Mutating a minibinder against an IrrE N-terminal-like domain

The target, an IrrE N-terminal-like domain-containing protein from Bacillales: MKYYPTELEKWVERLYINMAVHSANDIDEYIICNHLNIHFFKRPLPSFCYETSRFKSITVDIRLSPKKQREVFFHELAHLLRHAGWQLKGMPPAFRQLQEWDAKRFVEYAALPYHMIKSIDFTQHNLIPSMVNTFKVTPELCERRLTRIYEKSEVYCY

The starting binder, 66 residues long: QSNLEKFSKEELEEILEEIREDYDEVVEELEESSGEEAAELEEIKEQFEAIIAAFEFVIEEKERKA

The two are predicted to dock like this:
Amino acid sequence: MKYYPTELEKWVERLYINMAVHSANDIDEYIICNHLNIHFFKRPLPSFCYETSRFKSITVDIRLSPKKQREVFFHELAHLLRHAGWQLKGMPPAFRQLQEWDAKRFVEYAALPYHMIKSIDFTQHNLIPSMVNTFKVTPELCERRLTRIYEKSEVYCY
Amino acid sequence: QSNLEKFSKEELEEILEEIREDYDEVVEELEESSGEEAAELEEIKEQFEAIIAAFEFVIEEKERKA
């Protein structure tokens, strides 16, 4: 199977390489936040991100499973890195939906990065369980990632 | 250790003023809202209160050590 990265996947790869995130074991929310000057909190509150001129924060809901905590971390990170400004209510619904679609895509690519998955044997029997154990994310996220990869792969019969 | 300790007391106070302005906006919007919208704003308000408490704690620690 041939698989080529999208522009967002290339963007995530460059971000990770600049932080020395080369393999799944290098993915660490605390290290990522420290590199990006983001203050990372875990609280029994719904996940949240906030930014001012000199302060950025992500709060992850500690009541979630560890795999879900990782996924919501990347969701909030997407908003800080790609969606400017404090977002109080009043934003047009269509624009808000575009931001949530972008965040959903970013979660897939940041939790399962191209430079780490491009060499995986996609035909292996235990592909999903292997991805779950390696990247510490849910099977559902792995399935969404793979579906997108299969949709973009070139499959031609001549 | 708190990442906030890397700021000076003066920097924390300046940032906290920005945070309080956004907090006041949330409180004002909450007063004009109801139902599901009010519940969402209440959660956001709690997040701001947690952040403000963290800033106030570090500012007070720096004052004690000065």
């Amino acid at each position: 199977m041939k698989y080529y990265p999208t522009e967002l996947e290339k963007w995530v790869e460059r971000l990770y390489i600049n932080m020395a995130v080369h393999s799944a074991n290098d993915i660490d929310e605390y290290i990522i936040c420290n590199h990006l000057n983001i203050h990372f909190f875990k609280r029994p509150l719904p996940s949240f991100c906030y930014e001012t001129s000199r302060f950025k924060s992500i709060t992850v809901d500690i009541r979630l499973s560890p795999k879900k905590q990782r996924e919501v971390f990347f969701h909030e990170l997407a908003h800080l890195l790609r969606h400017a400004g404090w977002q109080l209510k009043g934003m047009p619904p269509a624009f808000r939906q575009l931001q949530e679609w972008d965040a959903k895509r970013f979660v897939e690519y940041a939790a399962l990065p191209y430079h780490m998955i491009k060499s995986i044997d996609f035909t292996q029997h235990n592909l999903i369980p292997s991805m779950v154990n390696t990247f510490k994310v849910t099977p559902e996220l792995c399935e969404r990632r793979l579906t997108r990869i299969y949709e973009k792969s070139e499959v031609y019969c001549y | 250790q708190s990442n906030l300790e890397k700021f000076s007391k003066e920097e924390l106070e300046e940032i906290l003023e920005e945070i309080r302005e956004d907090y006041d906006e949330v409180v004002e919007e909450l007063e004009e809202s109801s139902g599901e919208e009010a519940a969402e704003l209440e959660e956001i308000k709690e997040q701001f209160e947690a952040i403000i408490a963290a800033f106030e704690f570090v500012i007070e620690e720096k004052e004690r050590k000065a």

The site is a face of strands and loops. The binder's first helix runs past the target's Arg54, Thr52 and Tyr50 toward Trp86 and Leu88, its second helix covers the target's Arg43, Leu45, Pro46 and Phe48, and its N-terminal loop meets the target's His39. Both chains have a Phe48 and a Phe55.

All structures and binding outcomes here are computed, not measured. Each mutant is built from and compared with the parent sequence, the best design up to that point.

1. The mutant E25R, Q47R, I51Y is predicted to underperform the parent sequence by a wide margin. No reliable pose emerges. In the parent, binder Glu25 rests on the target's Leu88, Gln47 on its Leu45, Phe48 and Thr59, and Ile51 on its Tyr50 and Phe55. Larger side chains may crowd these places, but no one mutation can be blamed.

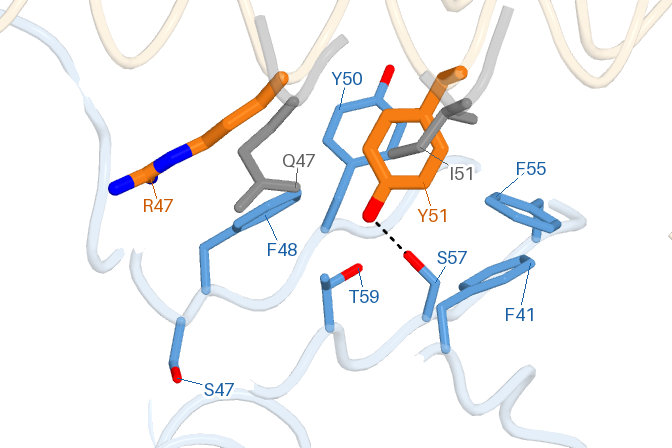
I51Y and Q47R near the target's Phe48, Tyr50 and Phe55, with old side chains gray, new ones orange and target residues blue. Dashes in these pictures mark polar contacts in a single prediction; only those that persist from model to model count as bonds in the text.

2. With I19L, predicted association is disfavored relative to the parent sequence. Ile19, in the first helix, touches the target's Tyr50 and Phe55, whereas leucine reaches only Tyr50, and binder Ile51 also loses that tyrosine. The two side chains are the same size, so the different branching probably disturbs the local fit.

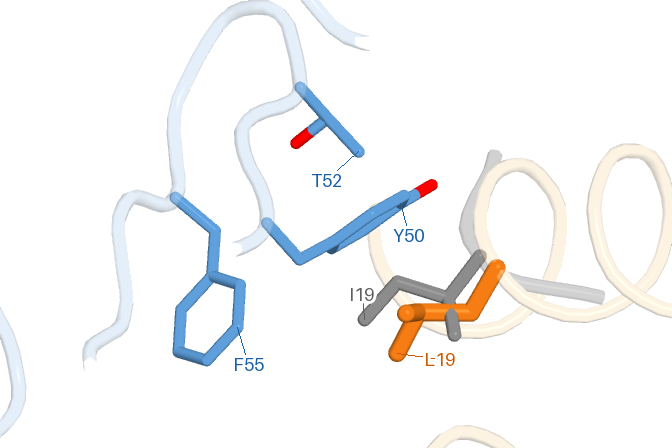
I19L beside the target's Tyr50, Thr52 and Phe55.

3. For E14D, E18L, F55Y, predicted affinity falls sharply. The model cannot place this mutant with confidence. Binder Glu14 normally forms a salt bridge with the target's Arg54, Glu18 hydrogen-bonds to its Thr52 and Ser53, and the two Phe55 rings meet. Aspartate has less reach, leucine's side chain cannot hydrogen-bond, and tyrosine adds a hydroxyl to a nonpolar contact; any of these could be costly.

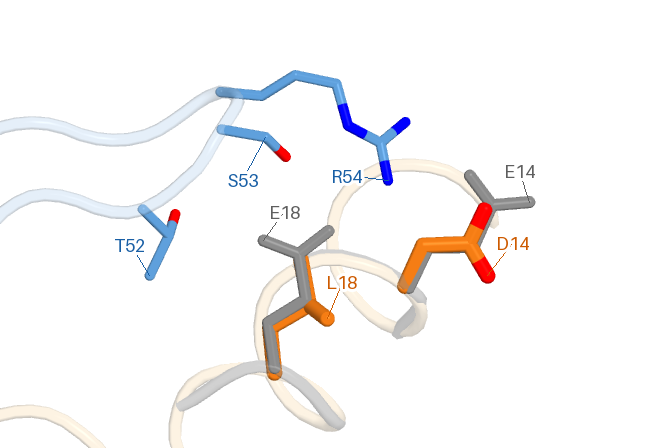
E18L and E14D, laid onto the parent's pose, by the target's Thr52, Ser53 and Arg54.

4. When N3L, E37D, I51L is modeled, the complex is about as stable as before. Binder Leu51 keeps the target's Tyr50 and Phe55 and adds Phe41, while Leu3 only grazes the target's His39, where Asn3 had rested. Position 37 makes no lasting contact with either side chain.

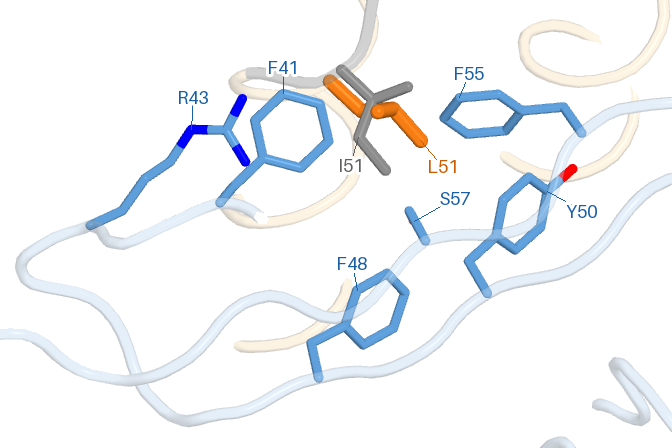
I51L among the target's Phe41, Tyr50 and Phe55.

5. D22Q, E43G, Q47F is predicted to perform far below the parent sequence. Its pose is uncertain. The mutations replace binder Asp22, which hydrogen-bonds to the target's Tyr50, Glu43, which lies on its Pro46, and Gln47, which bonds to the backbone of that proline. Glycine may also weaken the second helix, but the effects cannot be separated.

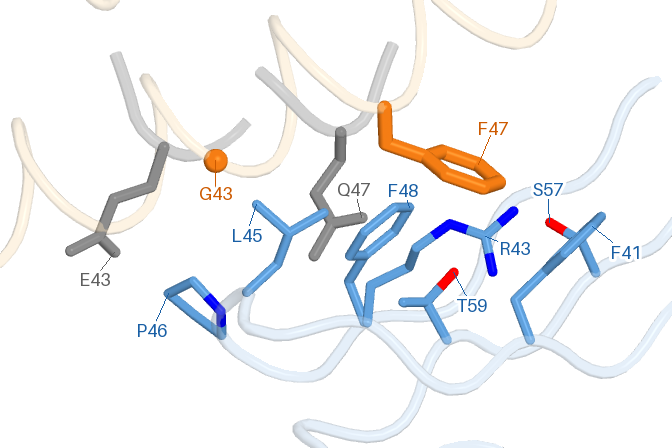
Q47F and E43G near the target's Leu45, Pro46 and Phe48.

6. With I51H, predicted association is favored over the parent sequence. Ile51 offered only nonpolar contact with the target's Tyr50 and Phe55; histidine lies against its Phe41 and hydrogen-bonds to its Arg43 and Ser57. Binder Gln47 also gains a bond to Arg43, while Phe7 and Glu25 ease off the target's His39 and Leu88. A compact ring with polar nitrogens seems to suit this partly aromatic, partly polar patch. I51H is carried forward.

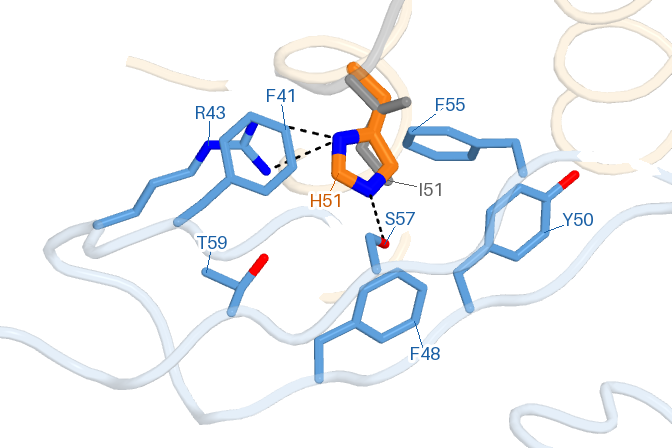
I51H with the target's Phe41, Arg43 and Ser57.

7. For I19A, E25L, E43D, predicted affinity stays roughly level. Binder Ala19 nearly loses the target's Tyr50, but His51 picks it up, Leu25 settles on the target's Leu88, and Asp43 stays on Pro46. Binder Glu18 drops its bond to the Ser53 backbone. Gains may offset losses here, and isoleucine at 19 is evidently not indispensable in this setting.

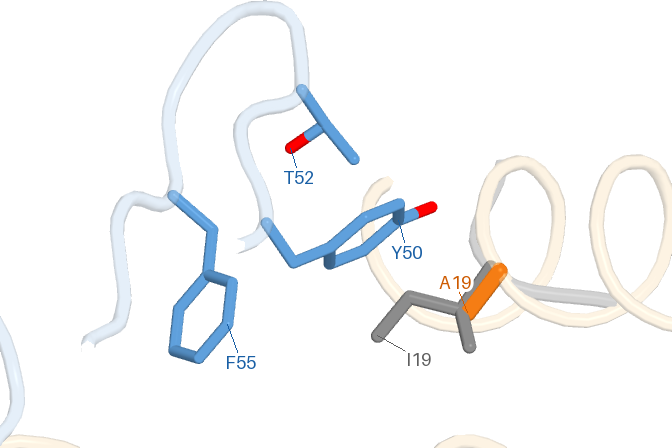
I19A beside the target's Tyr50, Thr52 and Phe55.

8. Modeling D22N greatly destabilizes the complex. Like aspartate, binder Asn22 hydrogen-bonds to the target's Tyr50 and touches Trp86, though it no longer lies against the tyrosine ring. So small a change in contacts hardly explains the loss. The shapes are nearly identical, which suggests that the charged carboxylate, a stronger hydrogen-bond acceptor than the amide, is what counts.

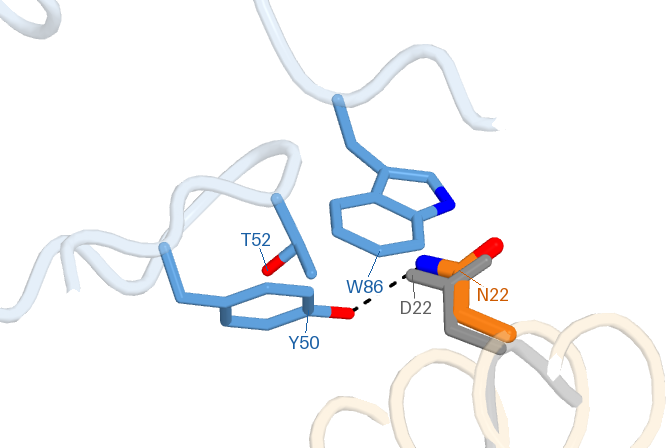
D22N by the target's Tyr50 and Trp86.

9. Q47E is predicted to roughly match the parent sequence. Binder Glu47 keeps the target's Leu45 and Phe48 but gives up Thr59 and the hydrogen bonds to Arg43 and the Pro46 backbone, and His51 slips off the target's Phe41. Those bonds appear dispensable, although the new negative charge near Arg43 may compensate.

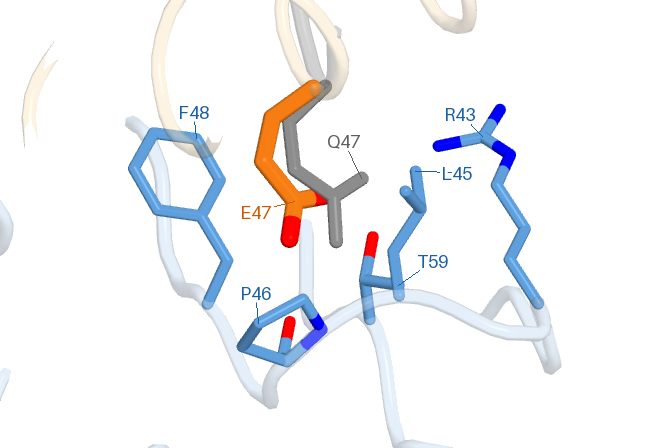
Q47E near the target's Arg43, Leu45 and Phe48.

10. With Q47A, A50I, H51P, predicted association is strongly disfavored. Binder Ile50 extends from the target's Arg43 to its Phe41 and Leu45, but Ala47 retains only the target's Phe48. Pro51 touches the target's Phe55 and lacks histidine's bonds to Arg43 and Ser57. Proline also tends to break helices, making it a plausible but unproven culprit.

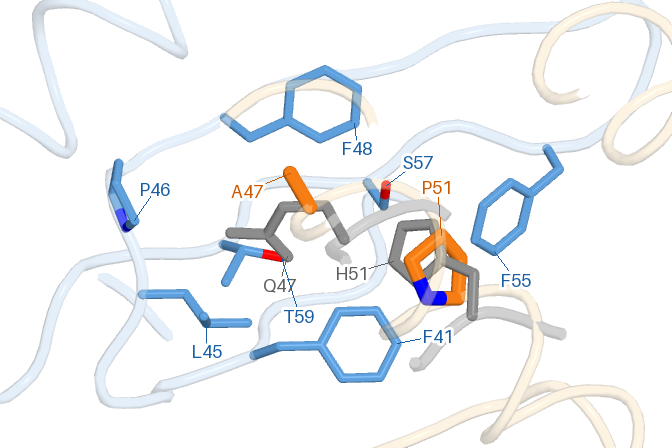
H51P and Q47A near the target's Phe41, Phe48, Phe55 and Ser57.

11. For D22L, E46L, F48W, predicted affinity drops steeply. There is no dependable pose to inspect. Leu22 removes the binder's carboxylate beside the target's Tyr50, which mutant 8 suggests could be enough. Tryptophan may also overfill the space that binder Phe48 occupies among the target's Phe48, Tyr50 and Trp86, and the effect of replacing Glu46, on the target's Leu45, is unknown.

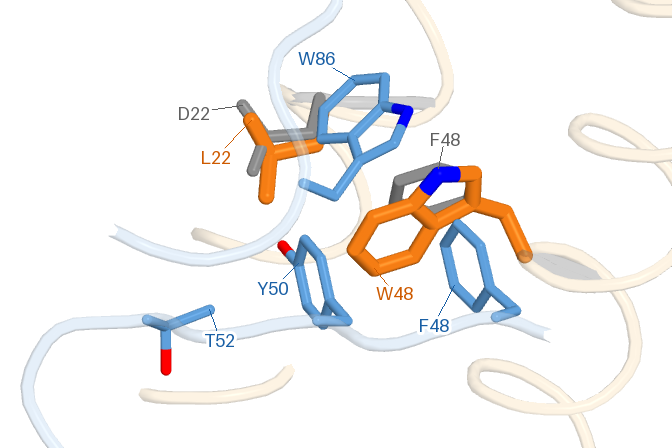
F48W and D22L, laid onto the parent's pose, by the target's Phe48, Tyr50 and Trp86.

12. When I19V, E43D, F55Y is modeled, the complex is heavily destabilized. Again the binder finds no convincing placement. Mutant 7 tolerated E43D and an even smaller residue at 19, so suspicion falls on F55Y, shared with mutant 3. Its hydroxyl may fit poorly against the target's Phe55, though the mutation is never tested alone.

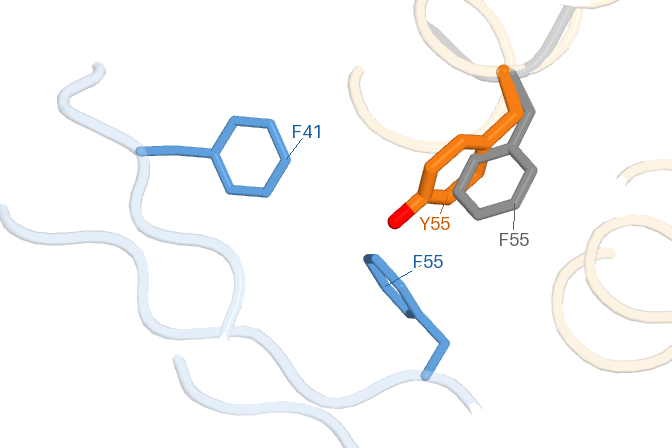
F55Y, laid onto the parent's pose, near the target's Phe41 and Phe55.

13. D22K, E43I, F48S is predicted to underperform the parent sequence. The pose shifts. Binder Lys22 trades the hydrogen bond to the target's Tyr50 for bonds to its Gln87 and Glu51 backbone, while Ser48 now bonds to Tyr50 but loses the target's Phe48 and Trp86. Binder Ile43 has no stable partner. The new polar contacts may soften the loss of the aspartate and the aromatic ring without making it good.

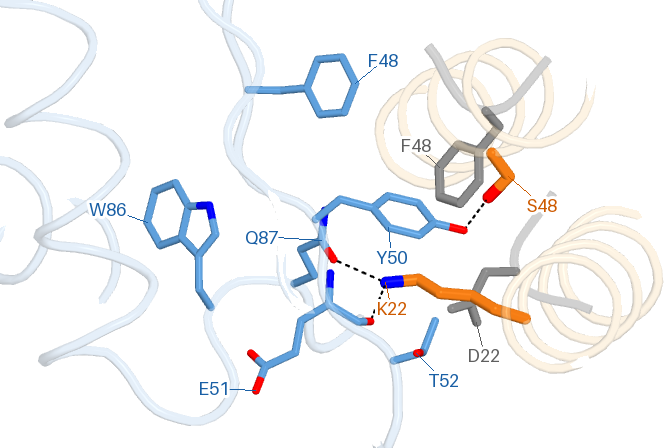
D22K and F48S among the target's Tyr50, Glu51, Trp86 and Gln87.

14. With D22Y, predicted association is far less favorable than for the parent sequence. Binder Tyr22 still touches the target's Tyr50 and Trp86, but hydrogen-bonds to the Glu51 backbone instead of Tyr50. In the second helix, Gln47 and His51 lose their bonds to the target's Arg43 and Ser57, respectively. An aromatic ring seems no substitute for the small acid, even among aromatic neighbors.

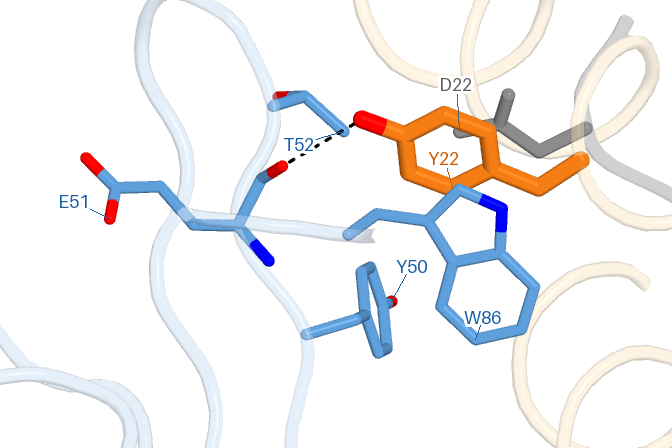
D22Y by the target's Tyr50, Glu51 and Trp86.

15. For S2N, L4R, E25D, predicted affinity falls a long way. Binder Asn2 loses serine's contact with the target's His39 and Phe41, and Arg4 keeps His39 but exchanges the target's Phe55 for Phe41. Asp25, like glutamate, only brushes the target's Leu88. New bonds from the binder's N-terminal region to the target's Asn34 and Ile38 backbone do not make up the difference. Putting a charge in place of Leu4 may be the main cost.

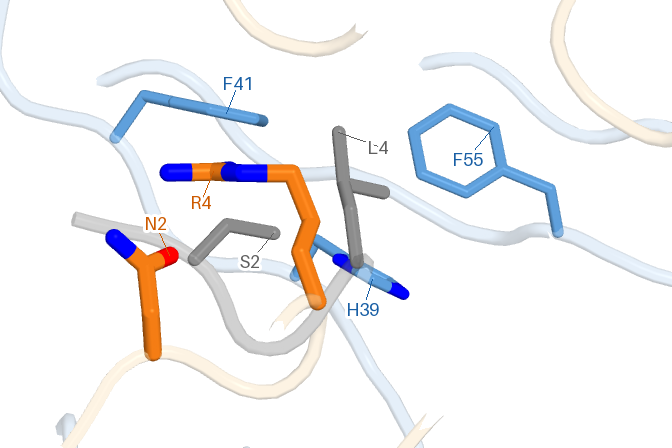
L4R and S2N near the target's His39, Phe41 and Phe55.

16. Modeling Q47R destabilizes the complex. Binder Arg47 keeps only the target's Phe48, losing Leu45, Thr59 and the bonds to Arg43 and Pro46, while binder Ile44 and Phe48 come off the target's Phe48. Since glutamate is tolerated here, arginine's length and its positive charge near the target's Arg43 are likely causes.

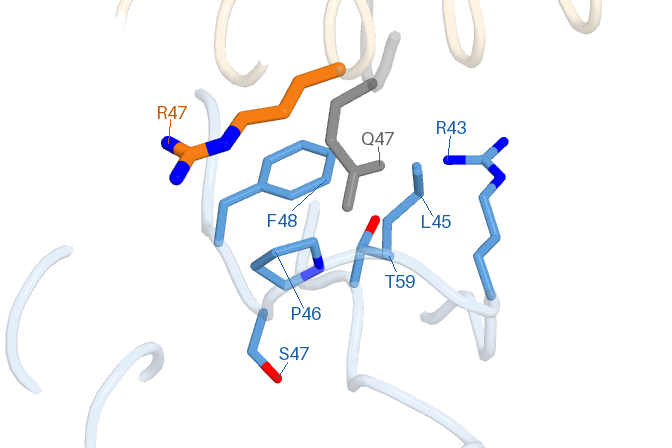
Q47R near the target's Arg43, Leu45, Pro46 and Phe48.

17. L4K, F7K, E11D is predicted to fall far short of the parent sequence. The binder's position is left unresolved. Its Phe7 and Glu11 make only glancing contacts in the parent, whereas Leu4 sits on the target's His39 and Phe55. As in mutant 15, a charge at position 4 is suspect, though losing Phe7 could also matter.

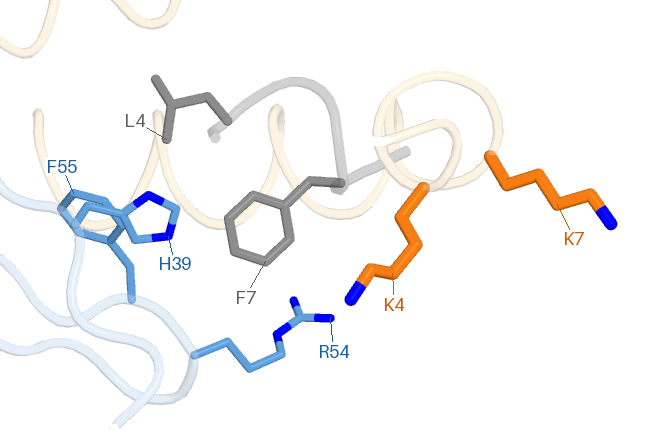
L4K and F7K, laid onto the parent's pose, by the target's His39, Arg54 and Phe55.

18. With S2D, E46A, Q47H, predicted association is favored over the parent sequence. Binder His47 preserves glutamine's contacts with the target's Leu45, Phe48 and Thr59 and its bond to the Pro46 backbone, losing the bond to Arg43. Ala46 still meets the target's Leu45, and Asp2 lets go of His39 and Phe41. The contacts do not explain the gain; a more rigid side chain at 47 or helix-favoring alanine at 46 might contribute. All three mutations are carried forward.

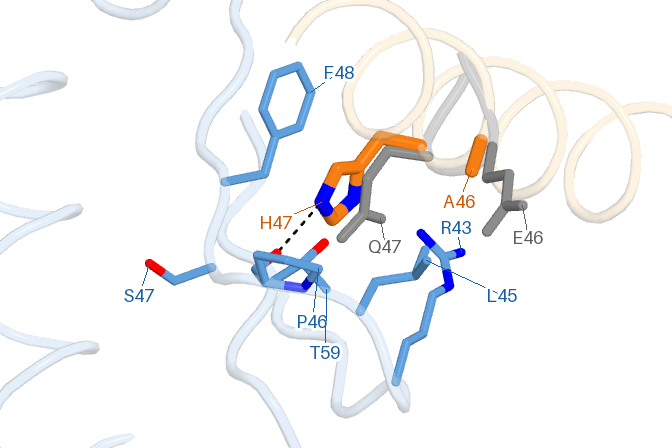
Q47H and E46A near the target's Leu45, Pro46, Phe48 and Thr59.

19. For N3G, E40R, E43I, predicted affinity rises. Binder Ile43 replaces a charged side chain on the target's nonpolar Pro46, and Arg40 just reaches its Gln87 and Leu88, where Glu40 had no steady partner. Gly3 largely leaves the target's His39, but the backbone of binder Asp2 now hydrogen-bonds to it, perhaps helped by glycine's flexibility. The credit cannot be divided, and all three are kept.

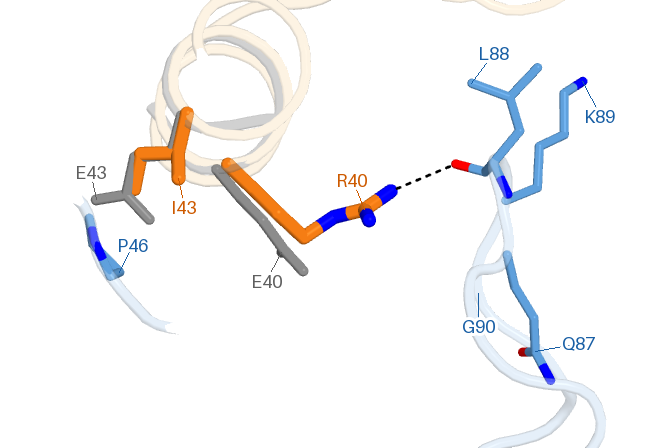
E43I and E40R near the target's Pro46, Gln87 and Leu88.

Mutant 19 is the best design overall. It carries S2D, N3G, E40R, E43I, E46A, Q47H and I51H, has a confidently modeled interface, and is predicted to bind far better than the starting binder.

Its sequence: QDGLEKFSKEELEEILEEIREDYDEVVEELEESSGEEAARLEIIKAHFEAHIAAFEFVIEEKERKA

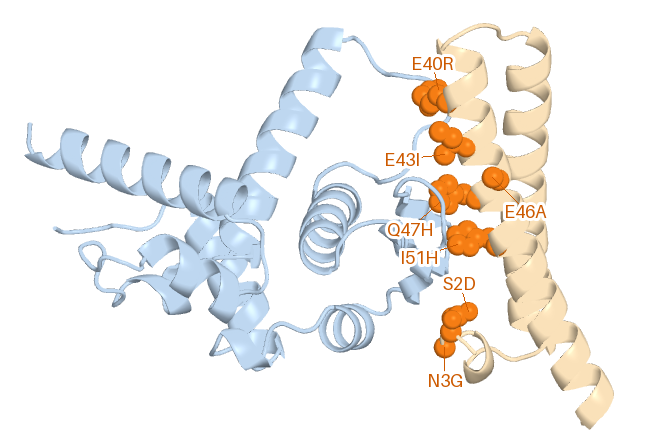
The whole final complex, with the target pale blue, the binder pale orange and side chains that differ from the start as orange spheres.

The predictions favor a binder that covers the target's aromatic residues while meeting the polar groups among them. The clearest preferences, both backed by single mutations, are aspartate at binder position 22, hydrogen-bonding to the target's Tyr50 beside Trp86, and histidine at 51, against the target's Phe41, Arg43 and Ser57. Position 47 accepts glutamine, glutamate or histidine over the target's Leu45 and Phe48. At 19, isoleucine is preferred to leucine, although alanine passes in one combination.

With weaker support from combined mutations, the predictions favor keeping binder Leu4, Phe48 and Phe55 on the target's aromatic surface, and Glu14 and Glu18 facing its Thr52, Ser53 and Arg54. Alanine at 46 and isoleucine at 43 fit against the target's Leu45 and Pro46, though neither is tested alone. The predictions argue against replacing Asp22, even with asparagine, and against arginine at 47. Positive charge at 4, proline at 51 and tyrosine at 55 appear only in much poorer combinations and are best avoided.